A binder for this site on the DUF4488 domain-containing protein from Flavobacterium faces a mixed chemical problem. The target's strands present aliphatic and aromatic side chains, but charged residues and polar groups lie among and beside them. Covering the nonpolar surface takes water away from these neighbors too, and polar groups are costly to bury without a partner.

Target sequence: MRQFLLFVLLLTGIFGYSQNSFPESWIGNWKGELEIIAPASGAVQAKFPMEIKIGTTDEAGEWSWTIIYNHKDVRNYLLRAKDKSRGLYEIDELNKIVLDLAVFGNTTISSFEVDKMRIVDFHELKDGKMYFSLISYDESKANLSGSGTAEIPTVKSNVVTAMQRAVLEREK

Starting minibinder, 83 residues: LSPDELELSDAVKQSLLDILRPEKLAEFKEAADKGEEAITIGELELAIKPEGSDTETPYEVTITASEEDGELVYDFTAKKISN

Predicted structure:
């Protein structure tokens, strides 16, 4: 009787962890439109189709992560776990570029620099939809402030100059 | 600009480069090493709502990358798609 109780507790613990975690709960084909957002007004200036396909591979700790822009620009990437318990992953672009990805519950955040541009992207799974957003700015054009002292240190601040977003729905 | 062409906003240009540049930089550098002066890094059909218009219209956007004084330079052409 005692061994049955312990065995049941172990099984419930295992099932509970796997049902609600990134990336397993995100597996699917997600489809919507990418919108390019105007500064100040927030108006949609341009848009085109976007898809994200998240699936399994034959390797443990690895998932397929495919992005499709405009129905024809296909980016076949891999998501890999680096330290799943700390929410640390990477996107391997399979061209020597590897991007870090951090998980905060149902949100992923990646921040990287290409040619002086800081790019930060976000994916949030909420109410059965995936919310994508991306911001960017030129890191070399920081505004400096503060006094350069320990009390009031120098602060670098950037204006965000581009924003994209998409609402993606799971394809049935 | 011809009547079918549109000057893209800086925000649209930057967002398109954010999508394309991480993937295309290696391709451009390889072409430049072979002596090519410019390459097309993107061709996209976008639904654009031009300033002062209530109507979204499809445009064919072409993006080329080249080098000027050791710096990457991008050129954008947006041409209205007629039916």
């Amino acid at each position: 009787m005692r061994q049955f109780l312990l065995f049941v507790l172990l099984l419930t613990g295992i099932f509970g962890y796997s049902q609600n975690s990134f990336p397993e709960s995100w597996i699917g084909n997600w489809k919507g439109e990418l919108e390019i957002i105007a500064p100040a007004s927030g108006a949609v200036q341009a848009k085109f189709p976007m898809e994200i396909k998240i699936g399994t591979t034959d390797e443990a700790g690895e998932w397929s992560w495919t992005i499709i822009y405009n129905h024809k620009d296909v980016r076949n990437y891999l998501l890999r776990a680096k330290d799943k318990s700390r929410g640390l992953y990477e996107i391997d672009e399979l061209n020597k570029i590897v991007l870090d990805l951090a998980v905060f519950g149902n949100t992923t955040i990646s921040s990287f620099e290409v040619d002086k541009m800081r790019i930060v992207d976000f994916h949030e799974l909420k109410d059965g939809k995936m919310y994508f957003s991306l911001i960017s700015y030129d890191e070399s054009k920081a505004n400096l402030s503060g006094s350069g002292t320990a009390e009031i240190p120098t602060v670098k601040s950037n204006v965000v100059t581009a924003m994209q977003r998409a609402v993606l729905e799971r394809e049935k | 600009l011809s009547p079918d062409e549109l000057e893209l906003s800086d925000a649209v240009k930057q967002s398109l480069l954010d999508i394309l540049r991480p993937e295309k930089l290696a391709e451009f550098k390889e072409a430049a090493d072979k002596g090519e002066e410019a390459i097309t890094i993107g061709e996209l059909e976008l639904a654009i709502k031009p300033e002062g218009s209530d109507t979204e219209t499809p445009y064919e956007v072409t993006i080329t990358a080249s080098e000027e004084d050791g710096e990457l330079v991008y050129d954008f052409t947006a041409k209205k798609i007629s039916n």

All structures here are computational predictions, and each outcome is calculated from the modelled interface, not measured.

The starting binder meets the target mainly through its first helix and first strand. On the helix, Val12, Ser15 and Ile19 cover a patch that includes the target's Ile36, Phe48 and Tyr69, while the binder's Gln14 and Asp18 hydrogen-bond to target Ser136. The strand and the loop after it pair with the target's backbone at Lys47 and Gln45. Each step edits the parent sequence, meaning the best design so far, and is compared with it. Edited positions always belong to the binder.

The first step combines alanine 11 to arginine with glutamate 56 to valine, and the pair is computed to be unfavorable. On the helix, Arg11 rests against target Pro39 as the alanine does. On the second strand, Glu56 forms a salt bridge with target Lys47, whereas Val56 has no lasting contact with the target. Hydrogen bonds also disappear from binder Ser9 to target Gln45 and from binder Gln14 to the backbone of target Ser136. These losses plausibly explain the result, though neither edit can be blamed alone. Both are dropped.

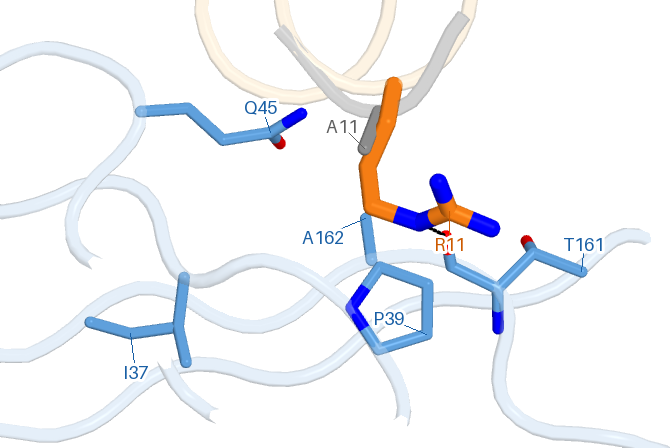
Alanine 11 to arginine near target Pro39 and Gln45, with the old side chain in gray, the new one in orange and target residues in blue. Each close-up shows one of several predicted models, with close polar atoms joined by dashes; the text follows the consensus of the predictions, so the two can differ.

With aspartate 18 to proline and isoleucine 48 to glutamate, the design is expected to be a far weaker binder. Pro18 still touches target Ile119 and Leu134 and reaches Met117, but it cannot make the aspartate's hydrogen bond to target Ser136. Proline also lacks the amide hydrogen that a helix relies on, and distortion may be why contacts rearrange along the helix, with binder Val12 leaving target Ile36. Loop position 48 only grazes the target with either side chain. The proline is the likelier cause, but the step does not isolate it, and the parent sequence stands.

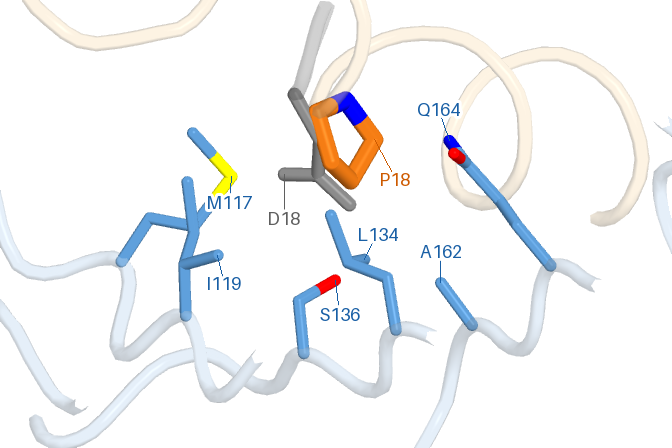
Aspartate 18 to proline, shown with target Met117, Ile119, Leu134 and Ser136.

Leucine 46 to valine, on the first strand, is computed to be neutral. The leucine lies against target Phe48, and the shorter valine keeps that contact while also meeting target Ala46. Either aliphatic side chain seems adequate here, and the edit is not kept.

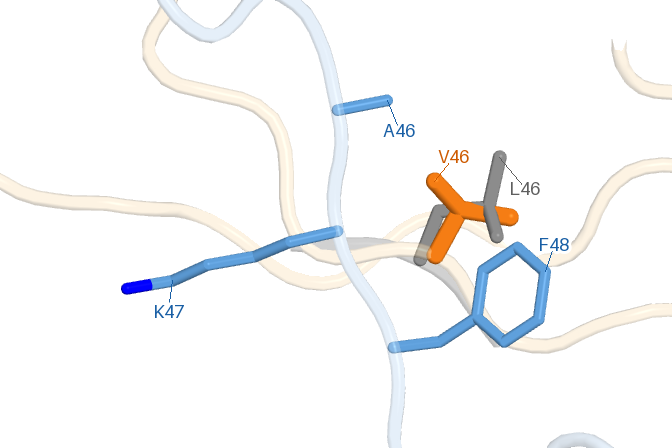
Leucine 46 to valine beside target Ala46, Lys47 and Phe48.

The next step, proline 22 to arginine, gives what is expected to be a stronger binder. From its place on the helix, the proline touches only target Val114. Arginine keeps that contact, extends across target Ile97 and Phe112, and forms a salt bridge with target Glu93. The gain probably reflects how well its parts match the site, with a hydrocarbon stem for the nonpolar residues and a positive tip for the acid beside them. Removing a proline may also ease the helix. Arg22 enters the parent sequence.

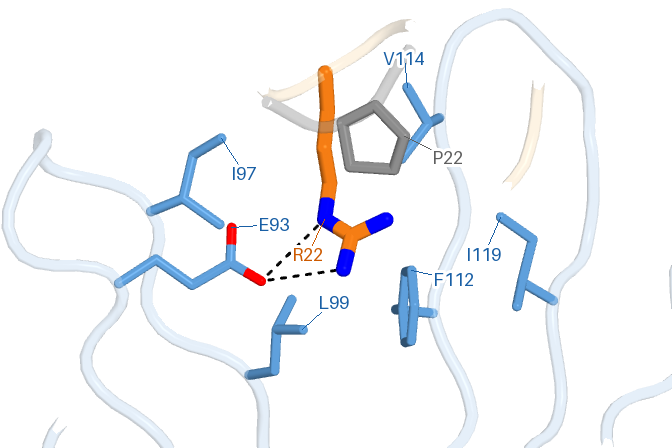
Proline 22 to arginine among target Glu93, Ile97, Phe112 and Val114.

Alanine 11 to proline, together with glutamate 51 to lysine, leaves the expected binding about the same. Pro11 sits against target Pro39 just as alanine does, and loop position 51 has no steady partner with either charge. Binder Arg22 loses some close contact with target Glu93, at no evident net cost. Proline may be tolerated here because it falls near the start of the helix. Neither edit is retained.

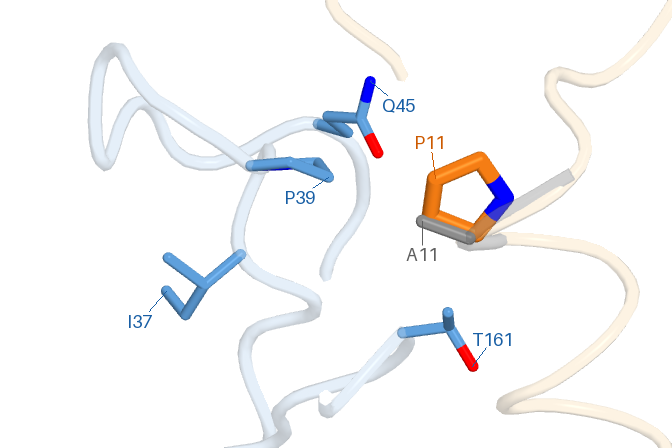
Alanine 11 to proline, with target Ile37, Pro39, Gln45 and Thr161.

For isoleucine 48 to valine, the computed effect is neither favorable nor unfavorable. Both side chains merely brush target Gln45 and Ala46, so trimming a carbon from this loop residue probably uncovers little. Isoleucine stays.

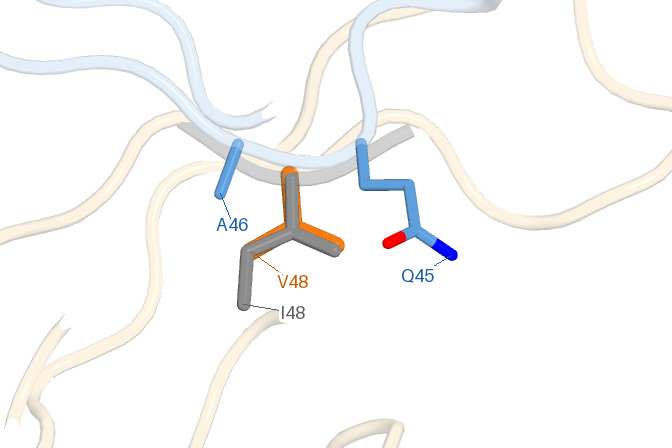
Isoleucine 48 to valine next to target Gln45 and Ala46.

Glutamine 14 to isoleucine yields a design expected to bind about as well as the parent sequence. The glutamine reaches from the helix to target Met117, Thr161 and Ala162, and hydrogen-bonds to Ser136 and Thr161. Isoleucine retains only the Ala162 contact, and the binder's Ala11 and Val12 lose touch with target Pro39 and Gln45, respectively. The contacts do not explain why so much can go at so little cost. The edit is set aside.

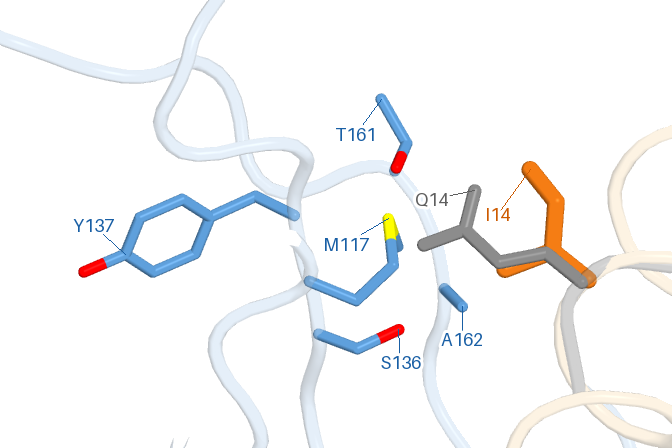
Glutamine 14 to isoleucine, shown with target Met117, Ser136, Thr161 and Ala162.

On the second strand, glutamate 56 to phenylalanine is computed to be favorable. The salt bridge to target Lys47 is lost, but the ring stays against that lysine and also reaches target Val44. Lysine has a long hydrocarbon stem, which can form a small nonpolar patch with a nearby valine. Reach seems to matter as well as hydrophobicity, since the shorter Val56 of the first step makes no stable contact here. Phe56 is carried forward alongside Arg22.

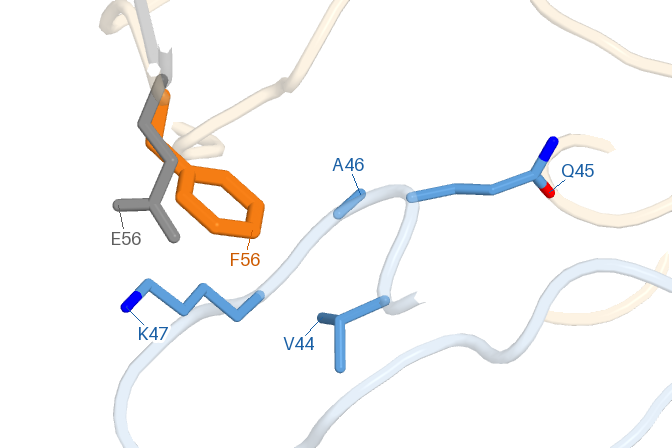
Glutamate 56 to phenylalanine by the target stretch from Val44 to Lys47.

Glutamate 23 to proline makes no appreciable difference to the expected binding. This helix glutamate forms a salt bridge with target Arg75 and a hydrogen bond to target Tyr77, but it also sits near the like charge of target Glu93. Proline simply leans on Arg75. Lost attraction and relieved repulsion might offset each other, or these polar contacts may be worth little to begin with. Glu23 remains.

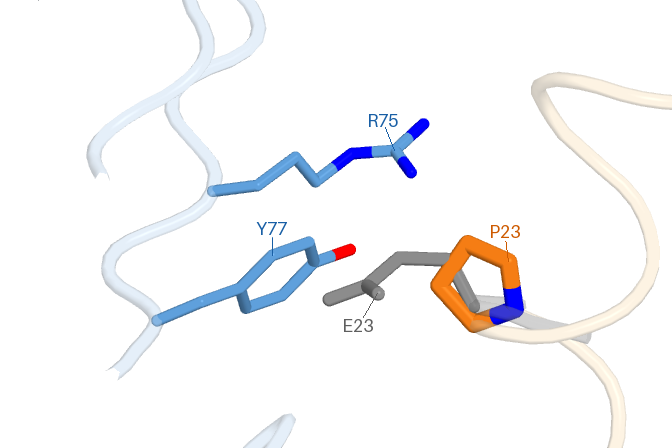
Glutamate 23 to proline near target Arg75 and Tyr77.

A charge reversal on the first strand, glutamate 45 to lysine, is computed to be neutral. Both residues hydrogen-bond to target Asn70 through their backbone, which probably explains why the side chain's charge matters so little. The parent sequence is unchanged.

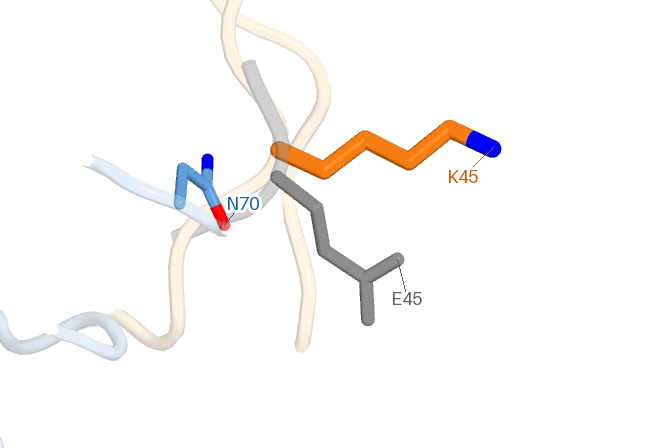
Glutamate 45 to lysine beside target Asn70.

With lysine 49 to aspartate, the design is expected to be neither a stronger nor a weaker binder. This loop residue bonds to target Gln45 from main chain to main chain, and aspartate preserves the link despite its opposite charge and shorter reach. Lys49 is kept.

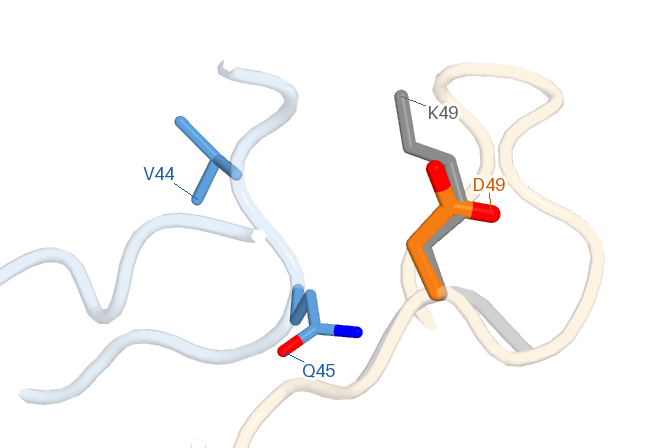
Lysine 49 to aspartate, with target Val44 and Gln45.

Leucine 46 to valine returns in combination with isoleucine 48 to aspartate, and the step is computed to be favorable. Position 46 leaves target Phe48 and only skims target Gln45 and Ala46, while Asp48 has no persistent contact. The larger change is that the binder's strand slides along the target by two residues. The backbone hydrogen bond to target Asn70 passes from binder Glu45 to Glu43. Binder Glu45 now pairs with target Lys47, and binder Ala47 moves from Lys47 to target Gln45. The binder's Val12 and Leu44 both gain contact with target Ala46.

The benefit appears to come from this new register. Valine 46 alone is neutral in an earlier parent sequence, which suggests that the aspartate is involved, but aspartate is never tried alone and the two may act together. Both edits join the parent sequence.

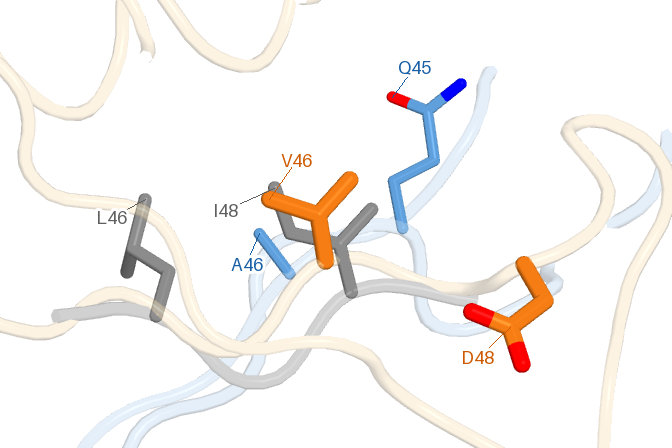
Leucine 46 to valine and isoleucine 48 to aspartate near target Gln45 and Ala46, with the old binder laid onto the new pose.

Leucine 44 to alanine plus glutamate 51 to phenylalanine is expected to make a weaker binder. In the shifted strand, Leu44 covers target Ala46 and Phe48, whereas alanine scarcely reaches target Lys47 and Phe48. Binder Leu16 picks up a contact with Phe48, apparently without making up the difference. Position 51 stays at the fringe of target Ser41 and Ala43 with either side chain. Lost nonpolar contact at position 44 is a plausible explanation, although the edits are not tested separately. Both are discarded.

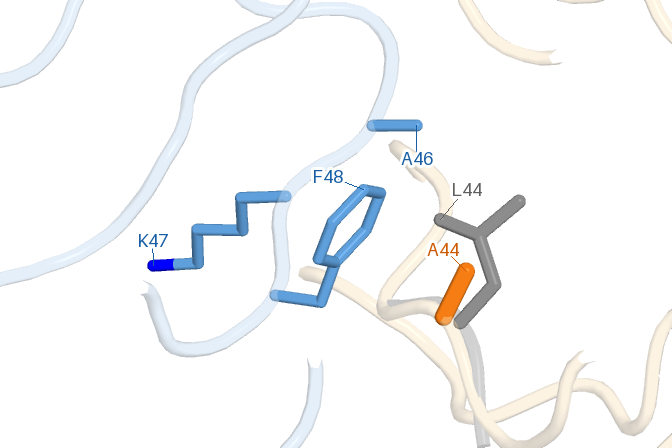
Leucine 44 to alanine, shown with target Ala46, Lys47 and Phe48.

Glutamate 23 to proline, now made in the updated parent sequence, is again computed to be neutral. Proline gives up the salt bridge to target Arg75 but still touches that residue. Elsewhere, binder Arg22 settles against target Glu93, and the backbone of binder Glu51 gains a hydrogen bond to target Ser41. The salt bridge thus looks dispensable in both strand registers, but the edit brings no gain and is not adopted.

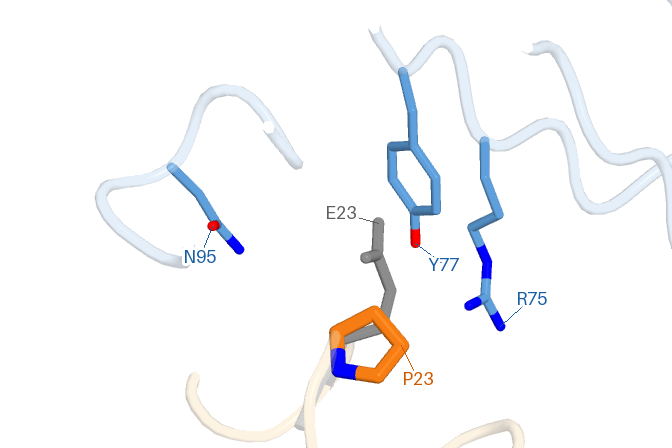
Glutamate 23 to proline, with target Arg75, Tyr77 and Asn95.

Alanine 47 to leucine, on the first strand, is computed to be unfavorable. Both residues pair with the backbone of target Gln45 and lie against that residue, so the contacts offer no explanation. One possibility is that the bulkier side chain is harder to accommodate where the two backbones run close together. Ala47 stays.

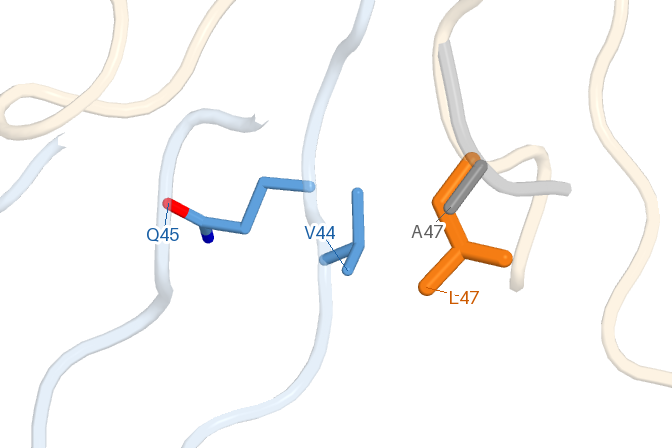
Alanine 47 to leucine beside target Val44 and Gln45.

The best design carries proline 22 to arginine, leucine 46 to valine, isoleucine 48 to aspartate and glutamate 56 to phenylalanine. It is expected to be a far stronger binder than the starting design, and its interface is predicted with confidence.

Final sequence: LSPDELELSDAVKQSLLDILRREKLAEFKEAADKGEEAITIGELEVADKPEGSDTFTPYEVTITASEEDGELVYDFTAKKISN

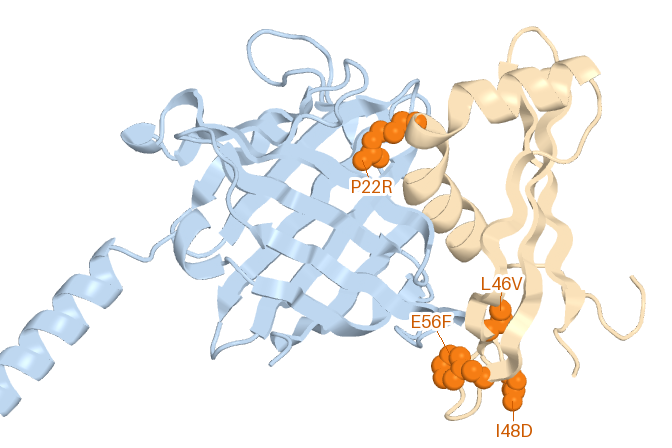
The whole final complex, with the target in pale blue, the binder in pale orange and the side chains that differ from the start as orange spheres.

Against this target, the predictions favor a helix that covers the nonpolar surface and a strand that pairs with the target's backbone. On the helix, Val12, Ser15 and Ile19 cover the region around target Ile36, Phe48 and Gln164, though no step tests them, and Asp18 hydrogen-bonds to target Ser136. Binder position 22 does better with a long, positive side chain that crosses target Ile97, Phe112 and Val114 to reach Glu93. On the second strand, position 56 does better with an aromatic ring against target Val44 and Lys47 than with a salt bridge.

For the first strand, the predictions favor the register seen with Val46 and Asp48 together, along with a sizeable aliphatic residue at position 44 over target Ala46 and Phe48 and a small one at position 47. The side-chain polar bonds of binder Gln14 and Glu23 appear replaceable, and charge at positions 45 and 49 matters little, at least in the original register. The predictions argue against bulk at position 47 and, on the less certain evidence of paired edits, against proline within the helix at 18, alanine at 44 and a short nonpolar side chain at 56.